The target was large ribosomal subunit protein uL29 from unclassified Elusimicrobiota.

Target sequence: MADKKKTPTQEKSTMAAVELGTELRQALEKRAKLEFQHQVTPLKNPLELRFLRREIARLKTHIRMKEAAK

Starting minibinder: GIADLPESQQATARRNNRKLSRIARRLARKMKREMGDMISPEMIESRKAAMREYLEAEGQAAIADHVIAAFEHTILN

Structure prediction before any mutation:
């Protein structure tokens, strides 16, 4: 059906910021899960936790840069 | 609970309980700092359920209630 929240440049910027926020939230939730599990039983692939920490840092940096550019 | 365990296992369970409760509180504080008002009751209950499932699967059922309570108390305060 219609999800017409679209408009010109302003909505593209807002959608990108919303998408970054959603990805950050999901990454933070996953990290919390894996960090706890790793303390209980060492993860089979501990590199996933390292990768996830780097992903979170990149997302935070992108969000900060978008907010500064406004 | 811990008292239901064989005596030879109780000391280890108490140490694990302190360790994992400390970790659970640290993770709750981290979530509060990073997510703030975006933390929903549904997220909290989902996290608690995942913690319980994992703790039980790893043989830590005796401390699960206490560790989860430490998380919940910290995330709600």
């Amino acid at each position: 059906m219609a999800d017409k929240k679209k408009t010109p440049t302003q909505e593209k910027s807002t959608m990108a910021a919303v998408e970054l926020g959603t990805e950050l939230r999901q990454a933070l939730e996953k990290r919390a899960k894996l960090e706890f599990q790793h303390q209980v039983t060492p993860l089979k692939n501990p590199l996933e936790l390292r990768f996830l920490r780097r992903e979170i840092a990149r997302l935070k940096t992108h969000i900060r840069m978008k907010e500064a550019a406004k | 609970g811990i008292a239901d365990l064989p005596e030879s296992q109780q000391a280890t369970a108490r140490r694990n309980n302190r360790k994992l409760s400390r970790i659970a509180r640290r993770l709750a504080r981290k979530m509060k700092r990073e997510m703030g008002d975006m933390i929903s009751p549904e997220m909290i209950e989902s996290r608690k359920a995942a913690m319980r499932e994992y703790l039980e699967a790893e043989g830590q059922a005796a401390i699960a209630d206490h560790v989860i309570a430490a998380f919940e108390h910290t995330i709600l305060n």

All structures were computed, and every shift in binding was a prediction, not a measurement.

## Mutant 1: E34K/L55W

E34K/L55W came out far behind the starting design, the initial incumbent, in the prediction. Binder Glu34, on helix 1, had formed salt bridges with target Arg31 and Lys60, while Leu55, on helix 2, had rested against target Phe36. The mutant could not be placed reliably on the target. Charge repulsion from lysine and crowding from tryptophan were both plausible causes, but could not be separated.

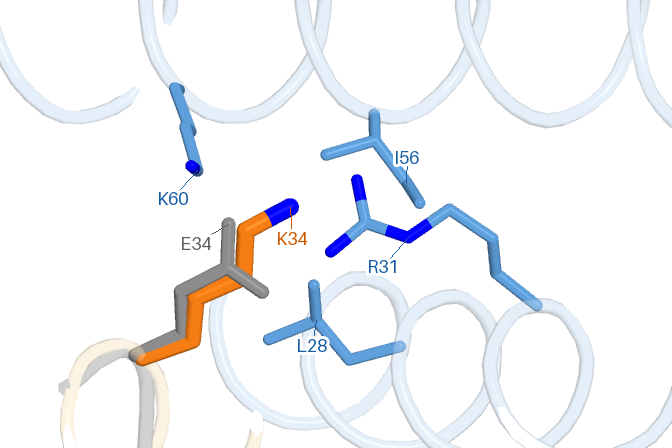
E34K laid onto the earlier design's pose, with the old side chain in gray, the new one in orange and target Leu28, Arg31, Ile56 and Lys60 in blue. These views use one predicted model apiece and draw its polar contacts as dashes; the discussion ignores those that don't recur across predictions.

## Mutant 2: M51F

M51F was a poorer predicted binder than the incumbent. Met51, on binder helix 2, had been one of several nonpolar residues around target Phe36. No dependable model of the new complex emerged, but a rigid ring may have fitted badly where flexible methionine could adapt.

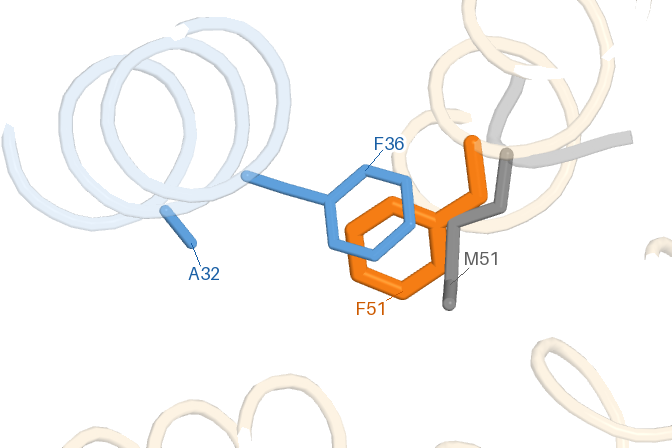
M51F beside target Ala32 and Phe36.

## Mutant 3: L55F

With L55F, predicted binding was reduced. Binder Leu55 had also lain against target Phe36, and the contacts of its replacement remained uncertain. Although two aromatic rings can pack well together, this part of the interface perhaps lacked the room.

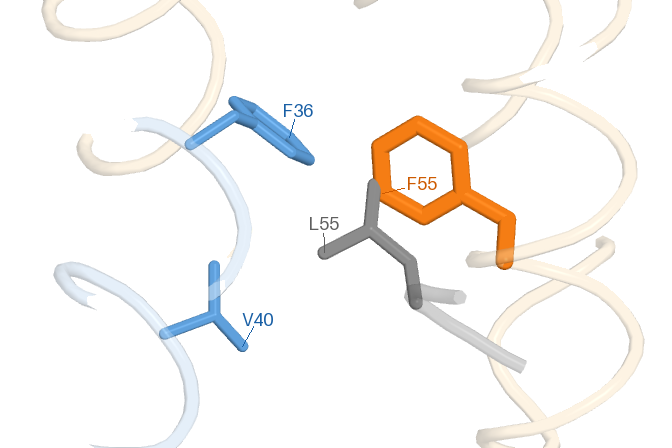
L55F with target Phe36 and Val40.

## Mutant 4: M43Q

M43Q fell behind the incumbent in the prediction. Met43, on binder helix 2, had leaned on target Arg25 and Glu29, whose side chains have nonpolar stems beneath their charged tips. Glutamine is similar in length but polar, and probably covered those stems less well, though the mutant's binding mode was unresolved.

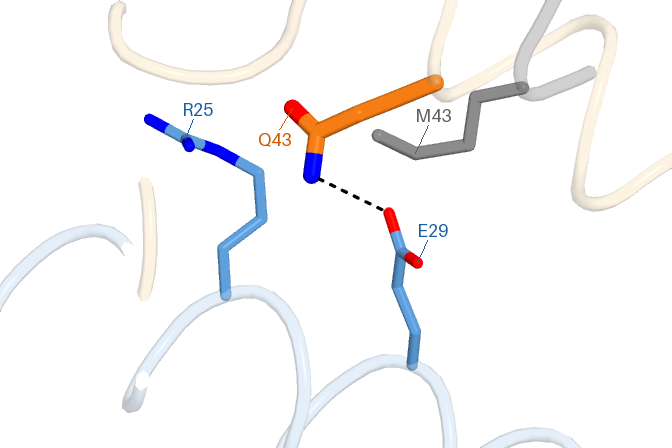
M43Q near target Arg25 and Glu29.

## Mutant 5: K19E/Y54W

K19E/Y54W was a far poorer predicted binder. Lys19, on binder helix 1, had only grazed target Gln39, whereas Tyr54, on helix 2, had sat against target Gln37 and Val40. The larger ring at the more engaged position was a reasonable suspect, but with two changes and no trustworthy complex, the charge reversal could not be excluded.

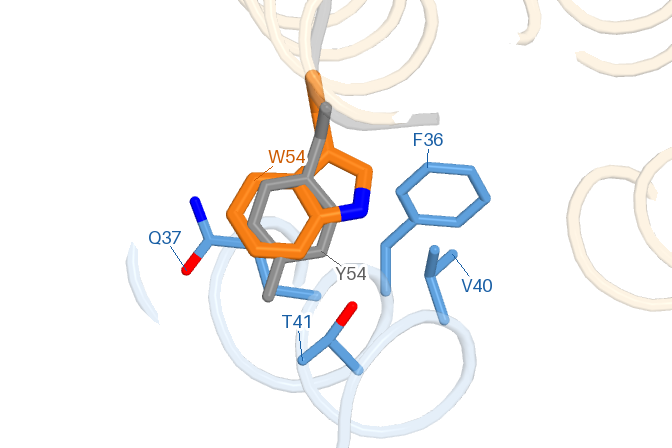
Y54W among target Phe36, Gln37, Val40 and Thr41.

## Mutant 6: E34Q

E34Q reduced predicted binding. Glutamine kept the approximate shape of binder Glu34, which had touched target Leu28, but lacked the charge that had paired with target Arg31 and Lys60. Its own contacts could not be established. Together with mutant 1, this suggested that the target's basic patch favored an acidic partner.

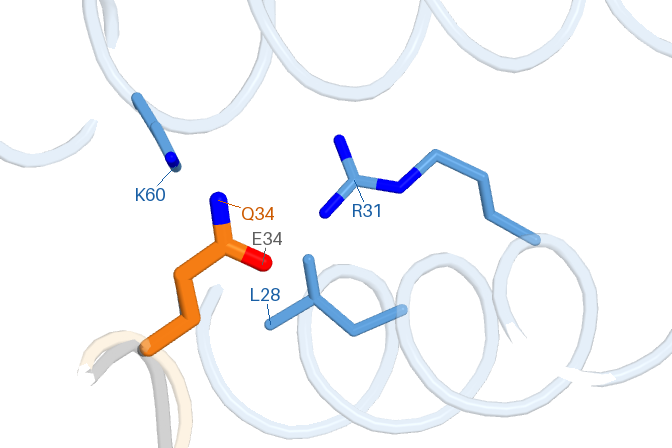
E34Q overlaid on the earlier design's pose, with target Leu28, Arg31 and Lys60.

## Mutant 7: V67R

The prediction put V67R far behind the incumbent. Val67 had reached from binder helix 3 to target Phe36. The mutant had no well-defined position on the target, and a long, charged side chain had probably disrupted the nonpolar cluster around that ring or the packing of the binder's own helices.

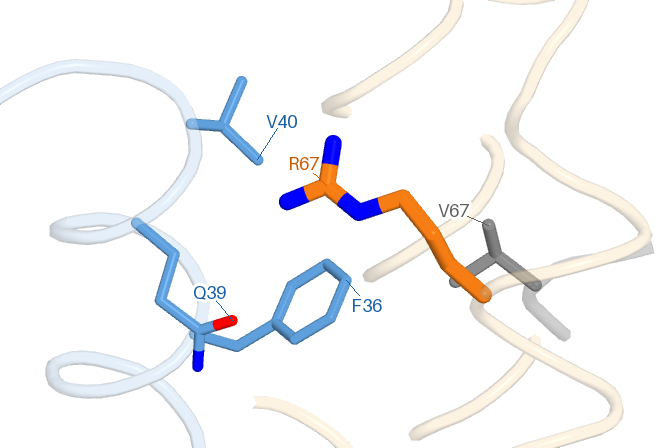
V67R with target Phe36, Gln39 and Val40.

## Mutant 8: M38A

M38A made a poorer predicted binder. Met38, in a binder loop, had only brushed target Arg25, and the alanine mutant gave no reliable arrangement for comparison. So faint a contact did not readily explain the loss.

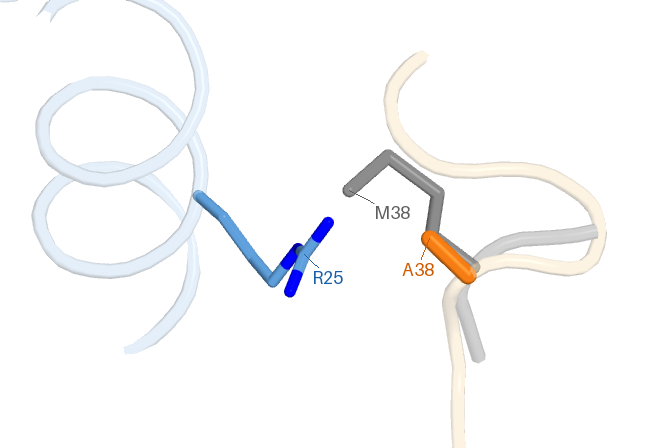
M38A next to target Arg25.

## Mutant 9: Y54T

Y54T came out far ahead in the prediction and became the incumbent. Binder Thr54 kept the tyrosine's contacts with target Gln37 and Val40 and added one with Phe36, although binder Glu58 lost its hydrogen bond to target Thr41. The small, branched side chain may have let helix 2 settle more snugly against the target. That reading also fitted the poor showing of the pair containing Y54W.

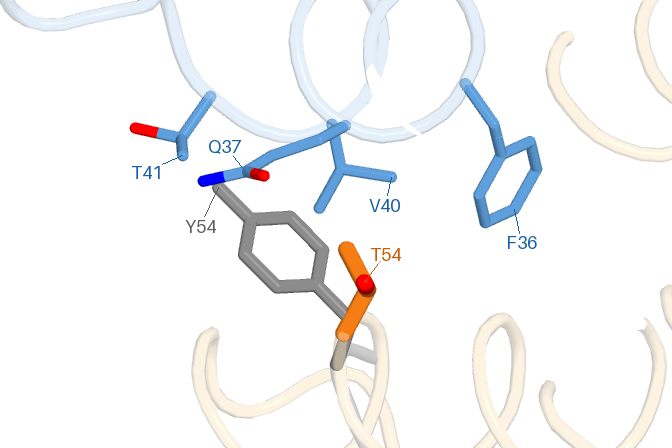
Y54T facing target Phe36, Gln37, Val40 and Thr41.

## Mutant 10: M38Q/R47K

M38Q/R47K left predicted binding essentially unchanged, and neither change was kept. In the incumbent, binder Met38 lay against target Arg25, and Arg47, on helix 2, against target Ala32. Both replacements preserved this packing and added hydrogen bonds, from Gln38 to target Arg25 and from Lys47 to the backbone of target Ala32. Such bonds compete with water, which may explain why the pair brought no net benefit.

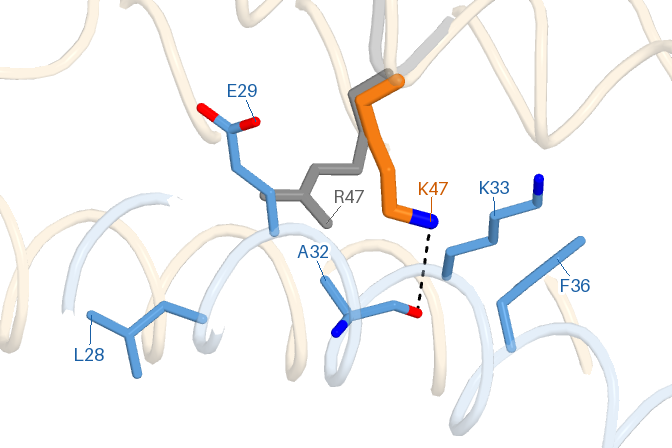
R47K with target Leu28, Glu29, Ala32, Lys33 and Phe36.

## Mutant 11: L20V/L55P

L20V/L55P was a poorer predicted binder than the incumbent. On binder helix 1, Val20 retained the leucine's contact with target Val40 and also reached Phe36. Binder Pro55, however, gave up target Phe36 and merely skimmed Thr41. Contacts shifted along helix 1 as well, and binder Glu34 lost its salt bridge to target Lys60. Proline, which lacks the backbone hydrogen a helix relies on, seemed the likelier cause, though this mutant did not isolate it.

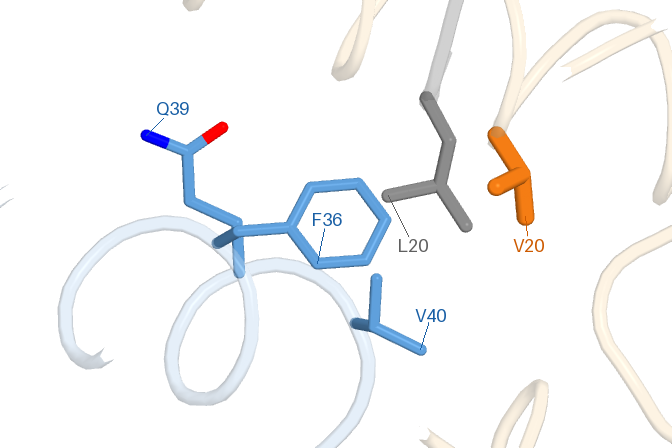
L20V near target Phe36, Gln39 and Val40.

## Mutant 12: K19R/I23N

K19R/I23N improved predicted binding, and both changes joined Y54T in the incumbent. Where binder Lys19 had scarcely reached target Gln39, Arg19 formed a hydrogen bond to its backbone. One turn along helix 1, Asn23 kept the isoleucine's packing against the same glutamine and added another hydrogen bond. Binder Met35 meanwhile lost touch with target Arg25. Giving target Gln39 polar partners probably accounted for the gain, but neither change could be credited alone.

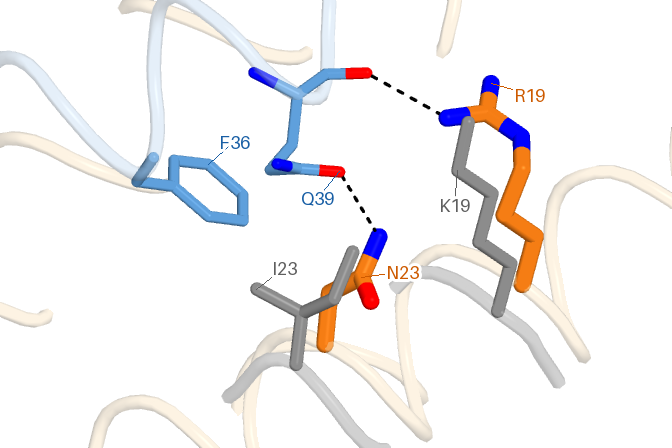
K19R/I23N with target Phe36 and Gln39.

## Mutant 13: M51E/E58T

Predicted binding was greatly reduced by M51E/E58T. Both helix 2 positions kept their partners: binder Glu51 still met target Phe36, and binder Thr58 still met target Val40 and Thr41. The contacts alone therefore offered no explanation. Burying a carboxylate against a nonpolar ring would be expected to be costly, although the shorter side chain at position 58 may also have contributed.

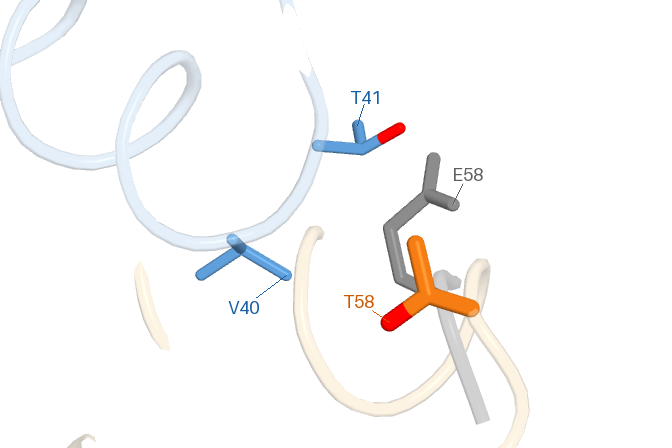
E58T beside target Val40 and Thr41.

## Mutant 14: R47V

R47V was a better predicted binder and was carried forward with the three changes already kept. Binder Arg47 had touched target Ala32 and Lys33, while valine touched only Lys33. Nearby on helix 2, Ser46 gained hydrogen bonds to target Glu29 and Lys33, and binder Ala50 came to rest against that lysine. Removing a long, positive side chain from beside a target lysine plausibly eased both repulsion and crowding, letting these small neighbors engage.

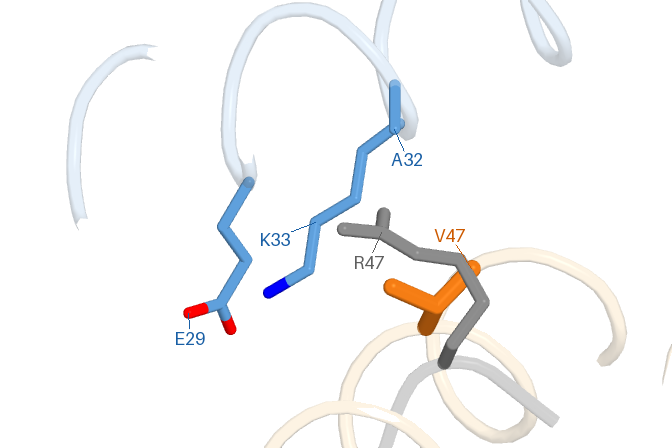
R47V with target Glu29, Ala32 and Lys33.

## Mutant 15: A24W

A24W came out behind the new incumbent in the prediction. Ala24, on binder helix 1, had made only marginal contact with target Phe36. Tryptophan pressed against target Phe36 and Gln39 and hydrogen-bonded to the Phe36 backbone. Its neighbors rearranged, however: binder Leu27 and Val47 gained contact with target Phe36 while Leu55 lost it, and binder Leu27 and Met31 both left target Ala32. The bulky ring apparently displaced packing that was worth more than what it added.

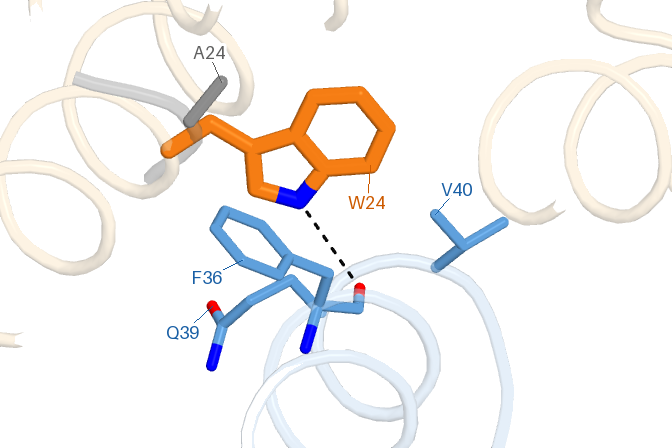
A24W near target Phe36, Gln39 and Val40.

## Mutant 16: L20V

With L20V alone, predicted binding was about the same, and the incumbent stayed. Binder position 20 exchanged target Gln39 and Val40 for Phe36. Binder Thr54 also reached that ring, while Arg19 lost its hydrogen bond to the target backbone, so gains and losses may have balanced. This pointed further toward proline as the problem in mutant 11, although the incumbent had changed in between.

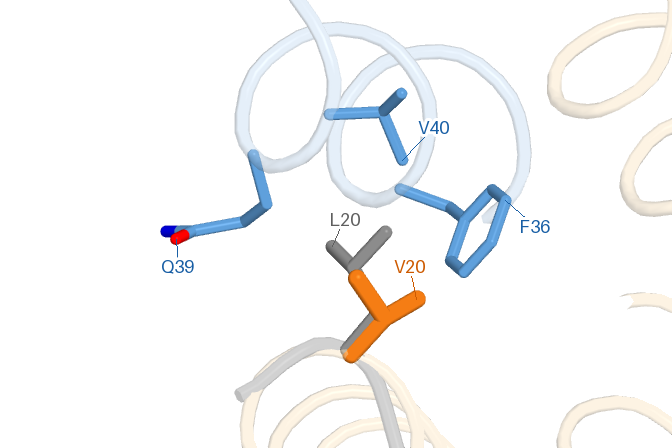
L20V alongside target Phe36, Gln39 and Val40.

## Mutant 17: M51K

M51K reduced predicted binding and was not kept. Binder Lys51 still lay against target Phe36, while binder Leu27 moved from target Ala32 to Glu35 and Phe36. Lysine resembles methionine in reach and flexibility, so its charge was the probable liability. Taken with M51F and the pair containing M51E, this suggested a preference for a side chain that was both pliable and uncharged.

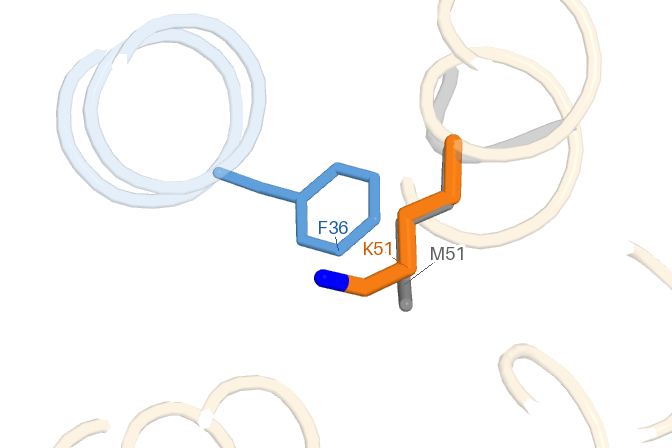
M51K next to target Phe36.

## The best design and what the predictions favored

The best design of the series was mutant 14, which carried K19R/I23N/R47V/Y54T. It was a far better predicted binder than the start, and its interface was modelled with confidence.

Final sequence: GIADLPESQQATARRNNRRLSRNARRLARKMKREMGDMISPEMIESVKAAMRETLEAEGQAAIADHVIAAFEHTILN

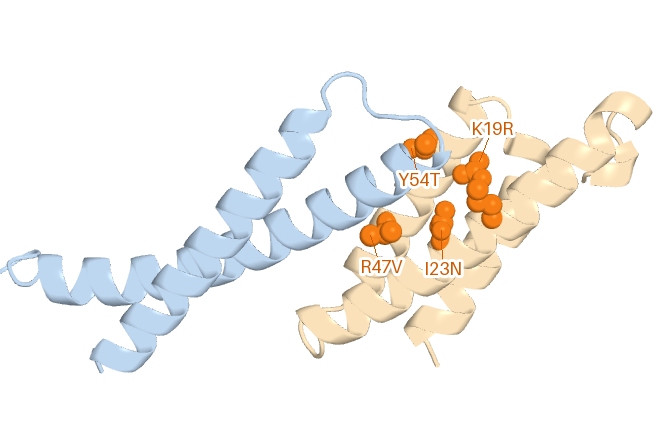
The whole final complex, with the target in pale blue, the binder in pale orange and the side chains that differ from the start as orange spheres.

The predictions favored a nonpolar, nonaromatic cluster around target Phe36, supplied by binder Met51, Leu55 and Val67. Beside it, they favored a small side chain at position 54 against target Gln37 and Val40, where threonine gave the largest predicted gain. Leucine and valine served about equally at binder position 20.

Around this center, the preferences followed the local chemistry. Binder Arg19 and Asn23, tested as a pair, offered hydrogen bonds to target Gln39, and acidic Glu34 complemented target Arg31. A compact, uncharged residue at binder position 47 suited target Lys33, with Ser46 hydrogen-bonding alongside. Near target Arg25, methionine was preferred to glutamine at binder position 43 and to alanine at 38.

The changes to avoid in the binder, according to the predictions, were charge at 51 or 67, aromatic bulk at 24, 51, 54 or 55, loss of the acid at 34 and, probably, proline at 55. Extra contacts alone did not ensure better predicted binding, particularly when they displaced existing packing.